A minibinder for a putative single-stranded DNA-binding protein

The target is a putative single-stranded DNA-binding protein from a viral metagenome, and the binder is a 93-residue miniprotein.

Target sequence: MPSLNKWEIIGHLGSEPEMRFTPSGAPVTSFNIATNYGYGERKETVWARVTCWNKQAEFANQYGSKGSLARVEGEARMTSYENKEGETRYNLELTAREVMFLDKRKQEETTEDEGEF

Starting binder: GVEKALDKIEKILKKYFPDYEDVLDQIKEALKDLKNGKEIESEIKGKDKNGRELKLDVYLEKEDDEYGIGADIYYEDDEDDSLFALYITAKDD

The site comprises a helical face (K55, Q56, F59, Y63), a strand from A96 to F101, and the following loop, L102 to Q107. All structures and changes in binding described here come from computation, not measurement.

Trial 1 makes L83N in the binder's fourth strand, and predicted affinity falls relative to the starting design. A hydrophobic side chain becomes a polar amide, but neither version has a reliable placement on the target, so contacts cannot explain the loss.

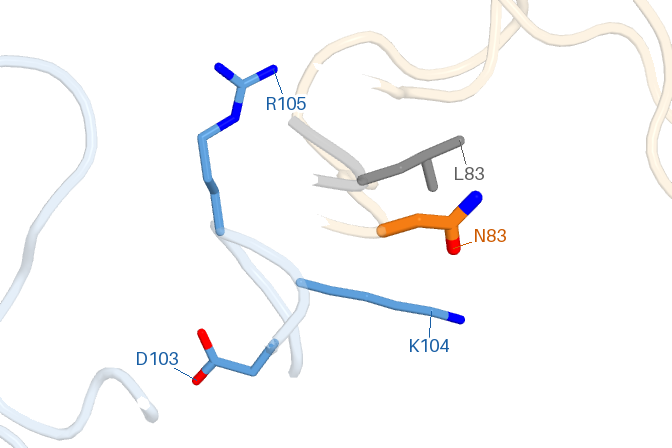
L83N near target D103, K104 and R105, with the old side chain gray, the new one orange and target residues blue. In every panel, a dashed line is a polar contact in that particular model; the text counts only contacts that most of the models share.

In trial 2, K8Q+L83V loses to the starting design on predicted affinity. The swaps remove a charge from the binder's first helix and shorten a side chain in its fourth strand. Placement remains uncertain, and their effects cannot be separated.

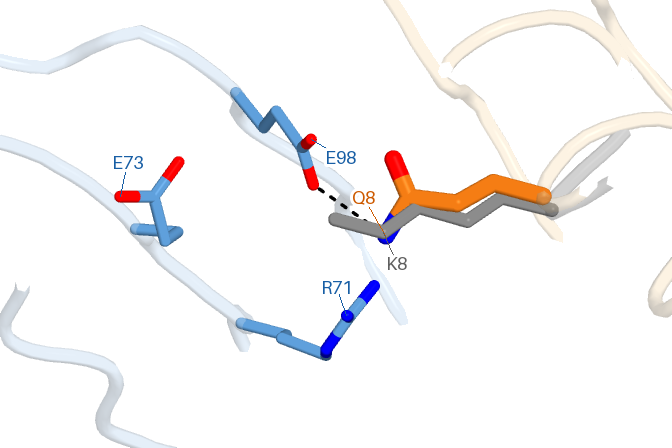
K8Q with target R71, E73 and E98.

Once Y87F is made in trial 3, the modelled interaction is strengthened, and this becomes the best design so far. The binder now docks convincingly. F87, in its fourth strand, lies against target K55, Q56 and F59, while its backbone hydrogen-bonds to target Q56 and to the backbone of target V99. Only a hydroxyl has gone, which suggests that this patch prefers a wholly nonpolar ring.

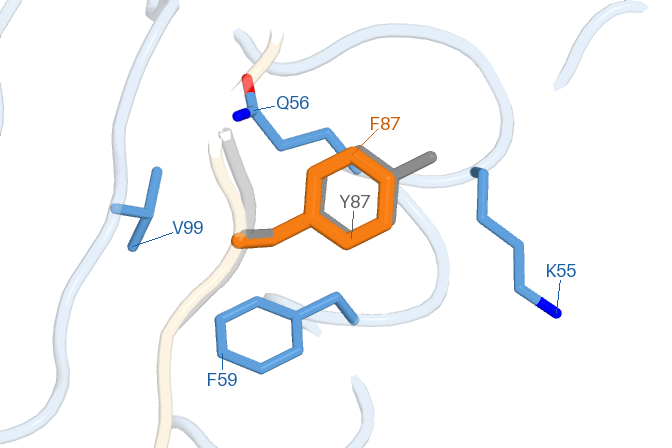
Y87F with target K55, Q56, F59 and V99.

Swapping in S82T in trial 4 leaves a binder predicted to be about as good as the best design so far. In the loop before the fourth strand, serine only grazes target Y63, whereas threonine, with its extra methyl, rests against it. The closer fit may be offset by binder D81 coming near the like-charged target D103. Serine stays.

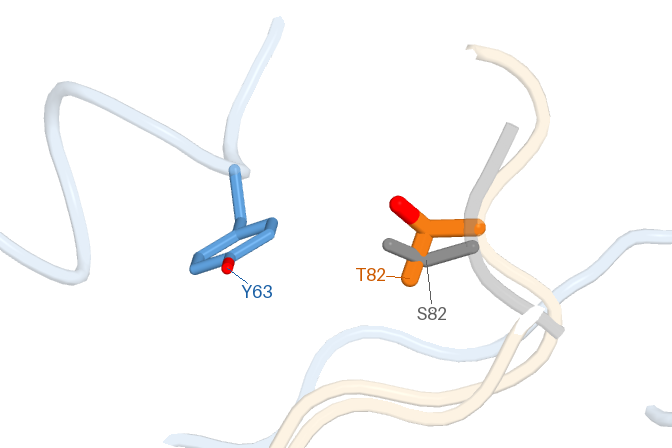
S82T with target Y63, the old binder laid onto the new pose.

For L86M in trial 5, predicted binding improves, and the swap is kept. Both side chains lie against target M100, but flexible methionine may let the fourth strand settle more closely. Consistent with that, binder T89 gains a hydrogen bond to the backbone of target R97.

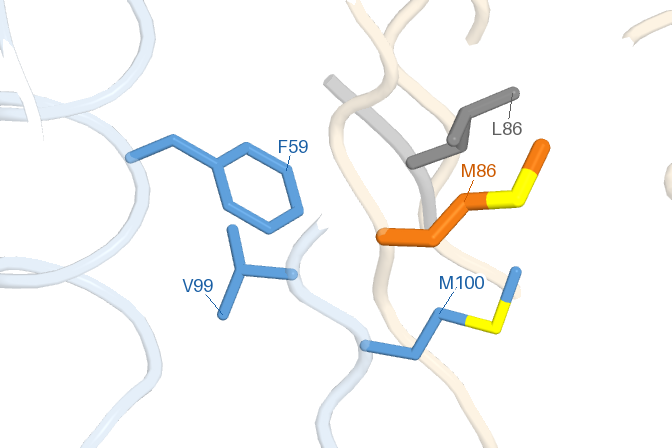
L86M with target F59, V99 and M100.

Given F87R in trial 6, the model expects weaker binding than for the best design so far. Arginine retains the ring's contacts, and binder E39 gains a salt bridge to target K55. However, binder Y59 leaves that lysine, and binder T89 loses its side-chain bond to target R97. A positive charge beside target K55 is plausibly a poor substitute for the ring.

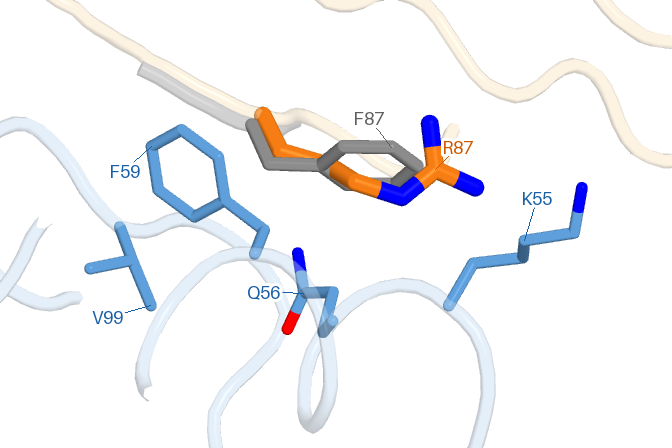
F87R with target K55, Q56, F59 and V99.

Trial 7 makes D81V+T89N, and predicted affinity rises greatly, giving a new best design so far. In the binder's loop, V81 still lies against target K104 but lacks the aspartate's salt bridge. In the strand, N89 keeps the backbone pairing with target R97 but lacks the threonine's additional hydrogen bond. These lost bonds do not explain the gain, and neither swap can be credited alone.

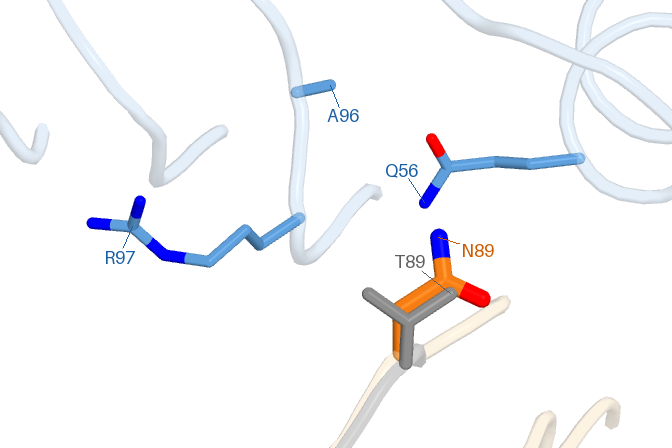
T89N with target Q56, A96 and R97.

Against the best design so far, Y59M in trial 8 loses heavily on predicted affinity. The tyrosine, in the binder's second strand, lies against target K55, whereas methionine touches target F59 instead. Binder E39 and E41 form salt bridges to the lysine, and binder E61 moves against it, without making up the loss. An aromatic face seems to suit the lysine's long hydrocarbon stem better.

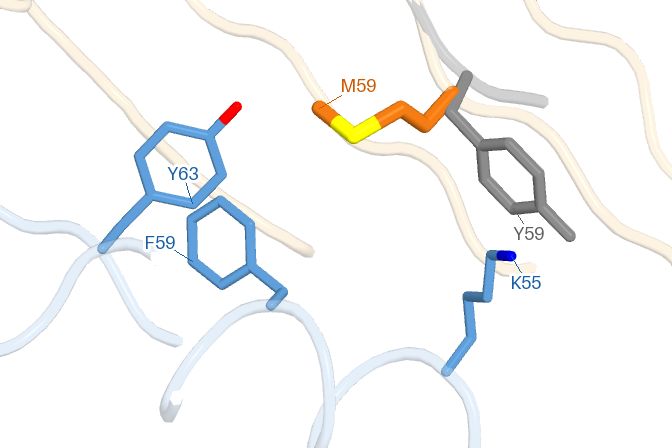
Binder swap Y59M with target K55, F59 and Y63.

Once I88A is made in trial 9, the modelled interaction is badly undermined. Alanine still touches target E98 from the fourth strand, but offers much less surface than isoleucine. Binder M86 now also reaches that glutamate, and binder K8 forms a salt bridge with target E8, yet neither appears to replace the missing bulk.

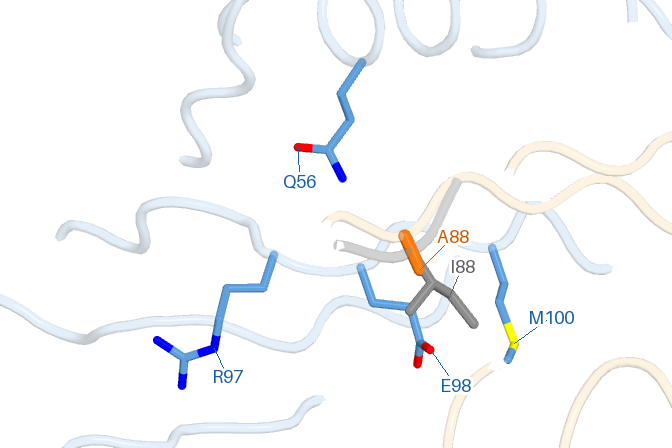
I88A with target Q56, R97, E98 and M100.

Swapping in S82T+F84A in trial 10 leaves a binder predicted to be weaker. In the best design so far, S82 rests on target Y63 and hydrogen-bonds to target R105, while F84 covers target M100 and L102. Now T82 merely brushes target Y63, D103 and K104, and A84 scarcely reaches target F101, although binder I12 meets target M100. Either loss could matter, since S82T was neutral only in an earlier design without the R105 bonds.

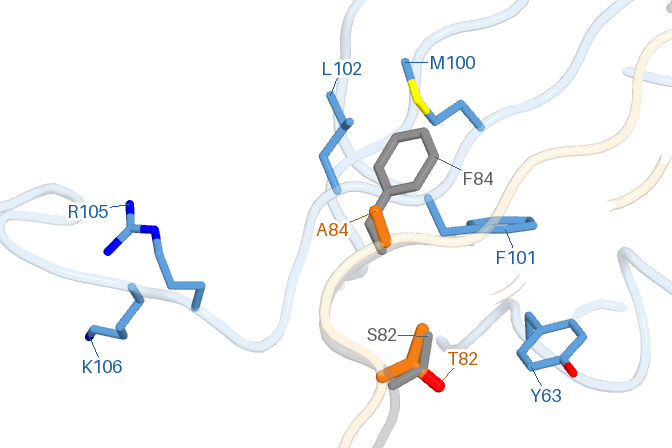
S82T+F84A with target Y63, M100, F101, L102, R105 and K106.

For I12T in trial 11, predicted binding deteriorates. Neither side chain makes lasting contact with the target from this position in the first helix. The cause may be internal, as threonine is more polar and less suited to a helix.

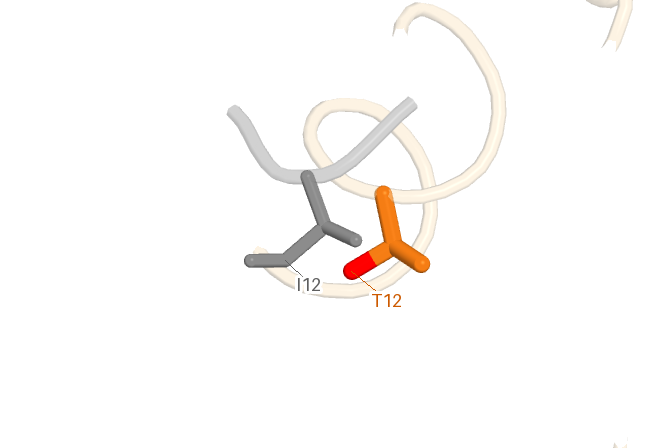
I12T, with no target residue close enough to be drawn.

Given I88V in trial 12, the model expects diminished binding. Valine lies against target E98 as isoleucine does, but is one carbon shorter. Together with the larger loss for alanine, this suggests that side-chain volume matters here.

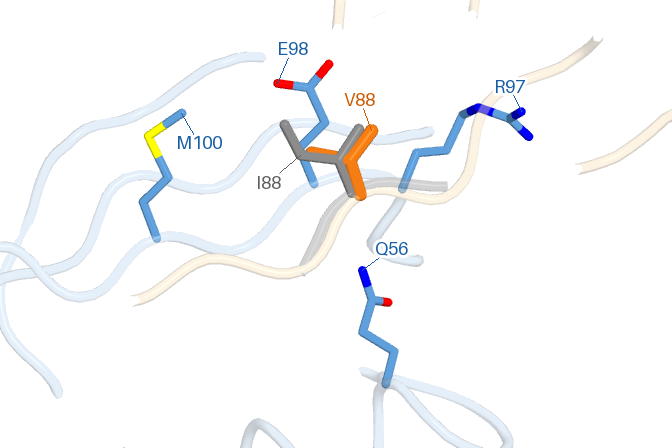
I88V with target Q56, R97, E98 and M100.

Trial 13 makes D80H in the binder's loop, and predicted affinity drops sharply. Aspartate lightly touches target R105, K106 and Q107, while histidine holds no lasting contact. The binder shifts, and its E61 replaces its Y59 against target K55. A negative charge near this basic loop may help position the whole binder.

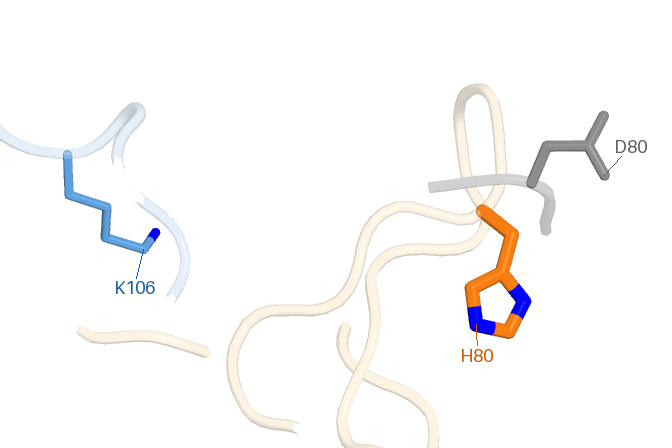
D80H with target K106.

Against the best design so far, S82T+F87I in trial 14 loses by a wide margin on predicted affinity. The binder no longer has a dependable placement, so neither the loop's bonds to target R105 nor the ring's contacts with the target helix can be traced. Isoleucine may fit poorly where a flat ring lay, but the paired swaps leave the cause open.

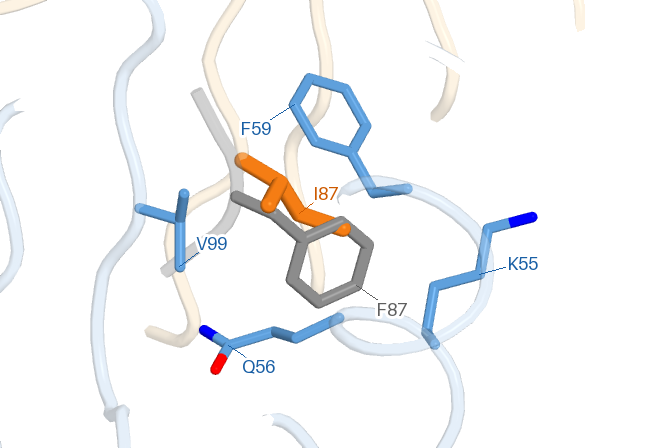
F87I with target K55, Q56, F59 and V99.

Once E79I is made in trial 15, the modelled interaction is greatly weakened. Glutamate in the binder's loop just reaches target K106, whereas isoleucine has no lasting partner, and the binder shifts. As at position 80, the loss suggests that charge attraction can matter even where direct contact is light.

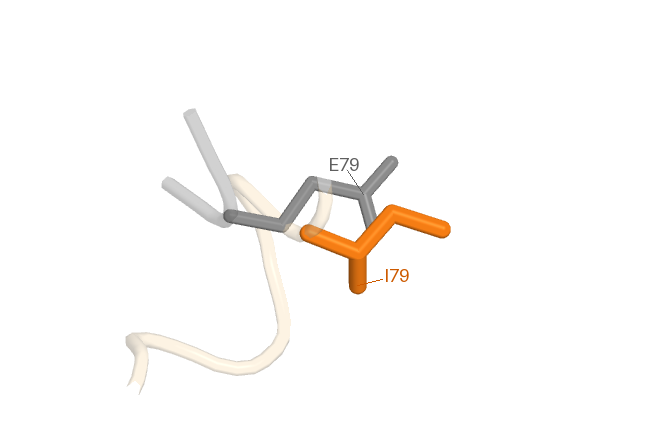
E79I, with no target residue close enough to be drawn.

Swapping in F84Y+F87L in trial 16 leaves a binder predicted to be far weaker, with no trustworthy placement. One swap adds a hydroxyl to the ring that covered target M100 and L102, and the other removes the ring beside target F59. Either could disturb the fit.

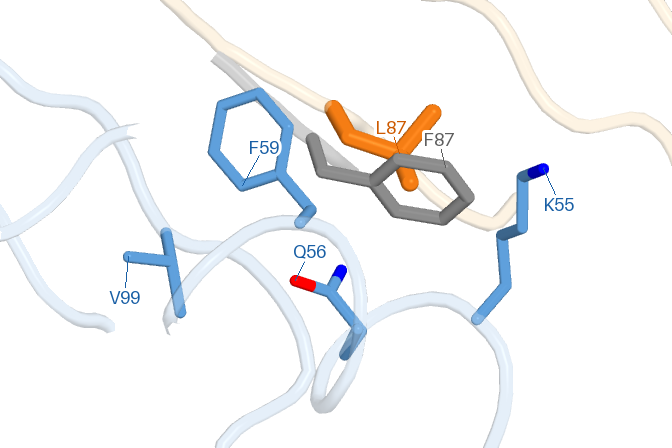
F87L with target K55, Q56, F59 and V99.

For F87D in trial 17, predicted binding deteriorates severely. Aspartate keeps the backbone bonds, still touches target Q56 and F59, and adds a side-chain hydrogen bond to Q56. It no longer reaches target K55, however, and binder K8 comes near the like-charged target K6. The new bond apparently cannot repay the cost of putting a small charged group in place of the ring.

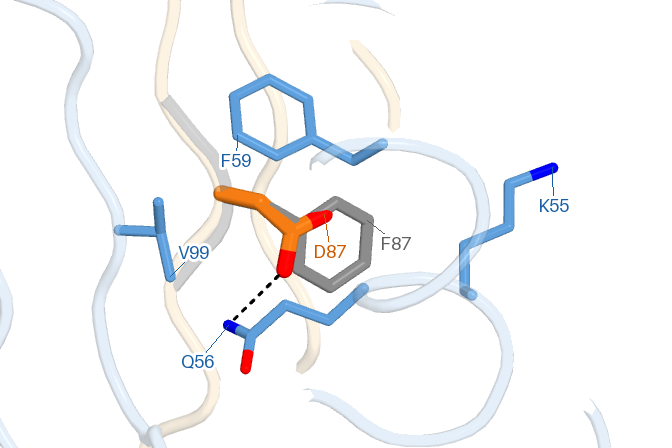
F87D with target K55, Q56, F59 and V99.

The best design overall is that of trial 7, carrying D81V+L86M+F87's parent swap Y87F+T89N. It docks with confidence and is predicted to bind far better than the start.

Final binder: GVEKALDKIEKILKKYFPDYEDVLDQIKEALKDLKNGKEIESEIKGKDKNGRELKLDVYLEKEDDEYGIGADIYYEDDEDVSLFAMFINAKDD

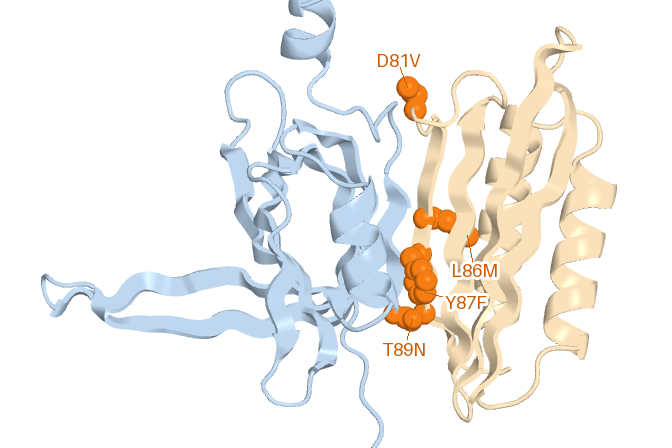
The whole final complex, with the target pale blue, the binder pale orange and side chains that differ from the start as orange spheres.

The predictions favor a binder that extends the target's sheet, with the backbones of binder A85, F87 and N89 pairing with target F101, V99 and R97. Toward the target helix, they favor phenylalanine at binder position 87, where tyrosine, arginine and aspartate all fare worse, and tyrosine at 59 against target K55. On the strand's other face, they favor ample hydrophobic side chains: methionine at 86 against target M100, isoleucine at 88 against target E98 and, less certainly, phenylalanine at 84 over target M100 and L102.

Near the target's basic loop, the predictions favor acidic residues at binder positions 79 and 80. Serine at 82 bonds to target R105, and V81 and N89 are supported only as a pair. Binder K8 and D72 form salt bridges with target E98 and K106 respectively, though neither is tested alone. The changes to avoid are putting a charge or hydroxyl at 87, shrinking 88, removing the loop acids at 79 and 80, and making the binder's I12 polar. An added salt bridge or hydrogen bond is not expected to make up for lost nonpolar packing at this site.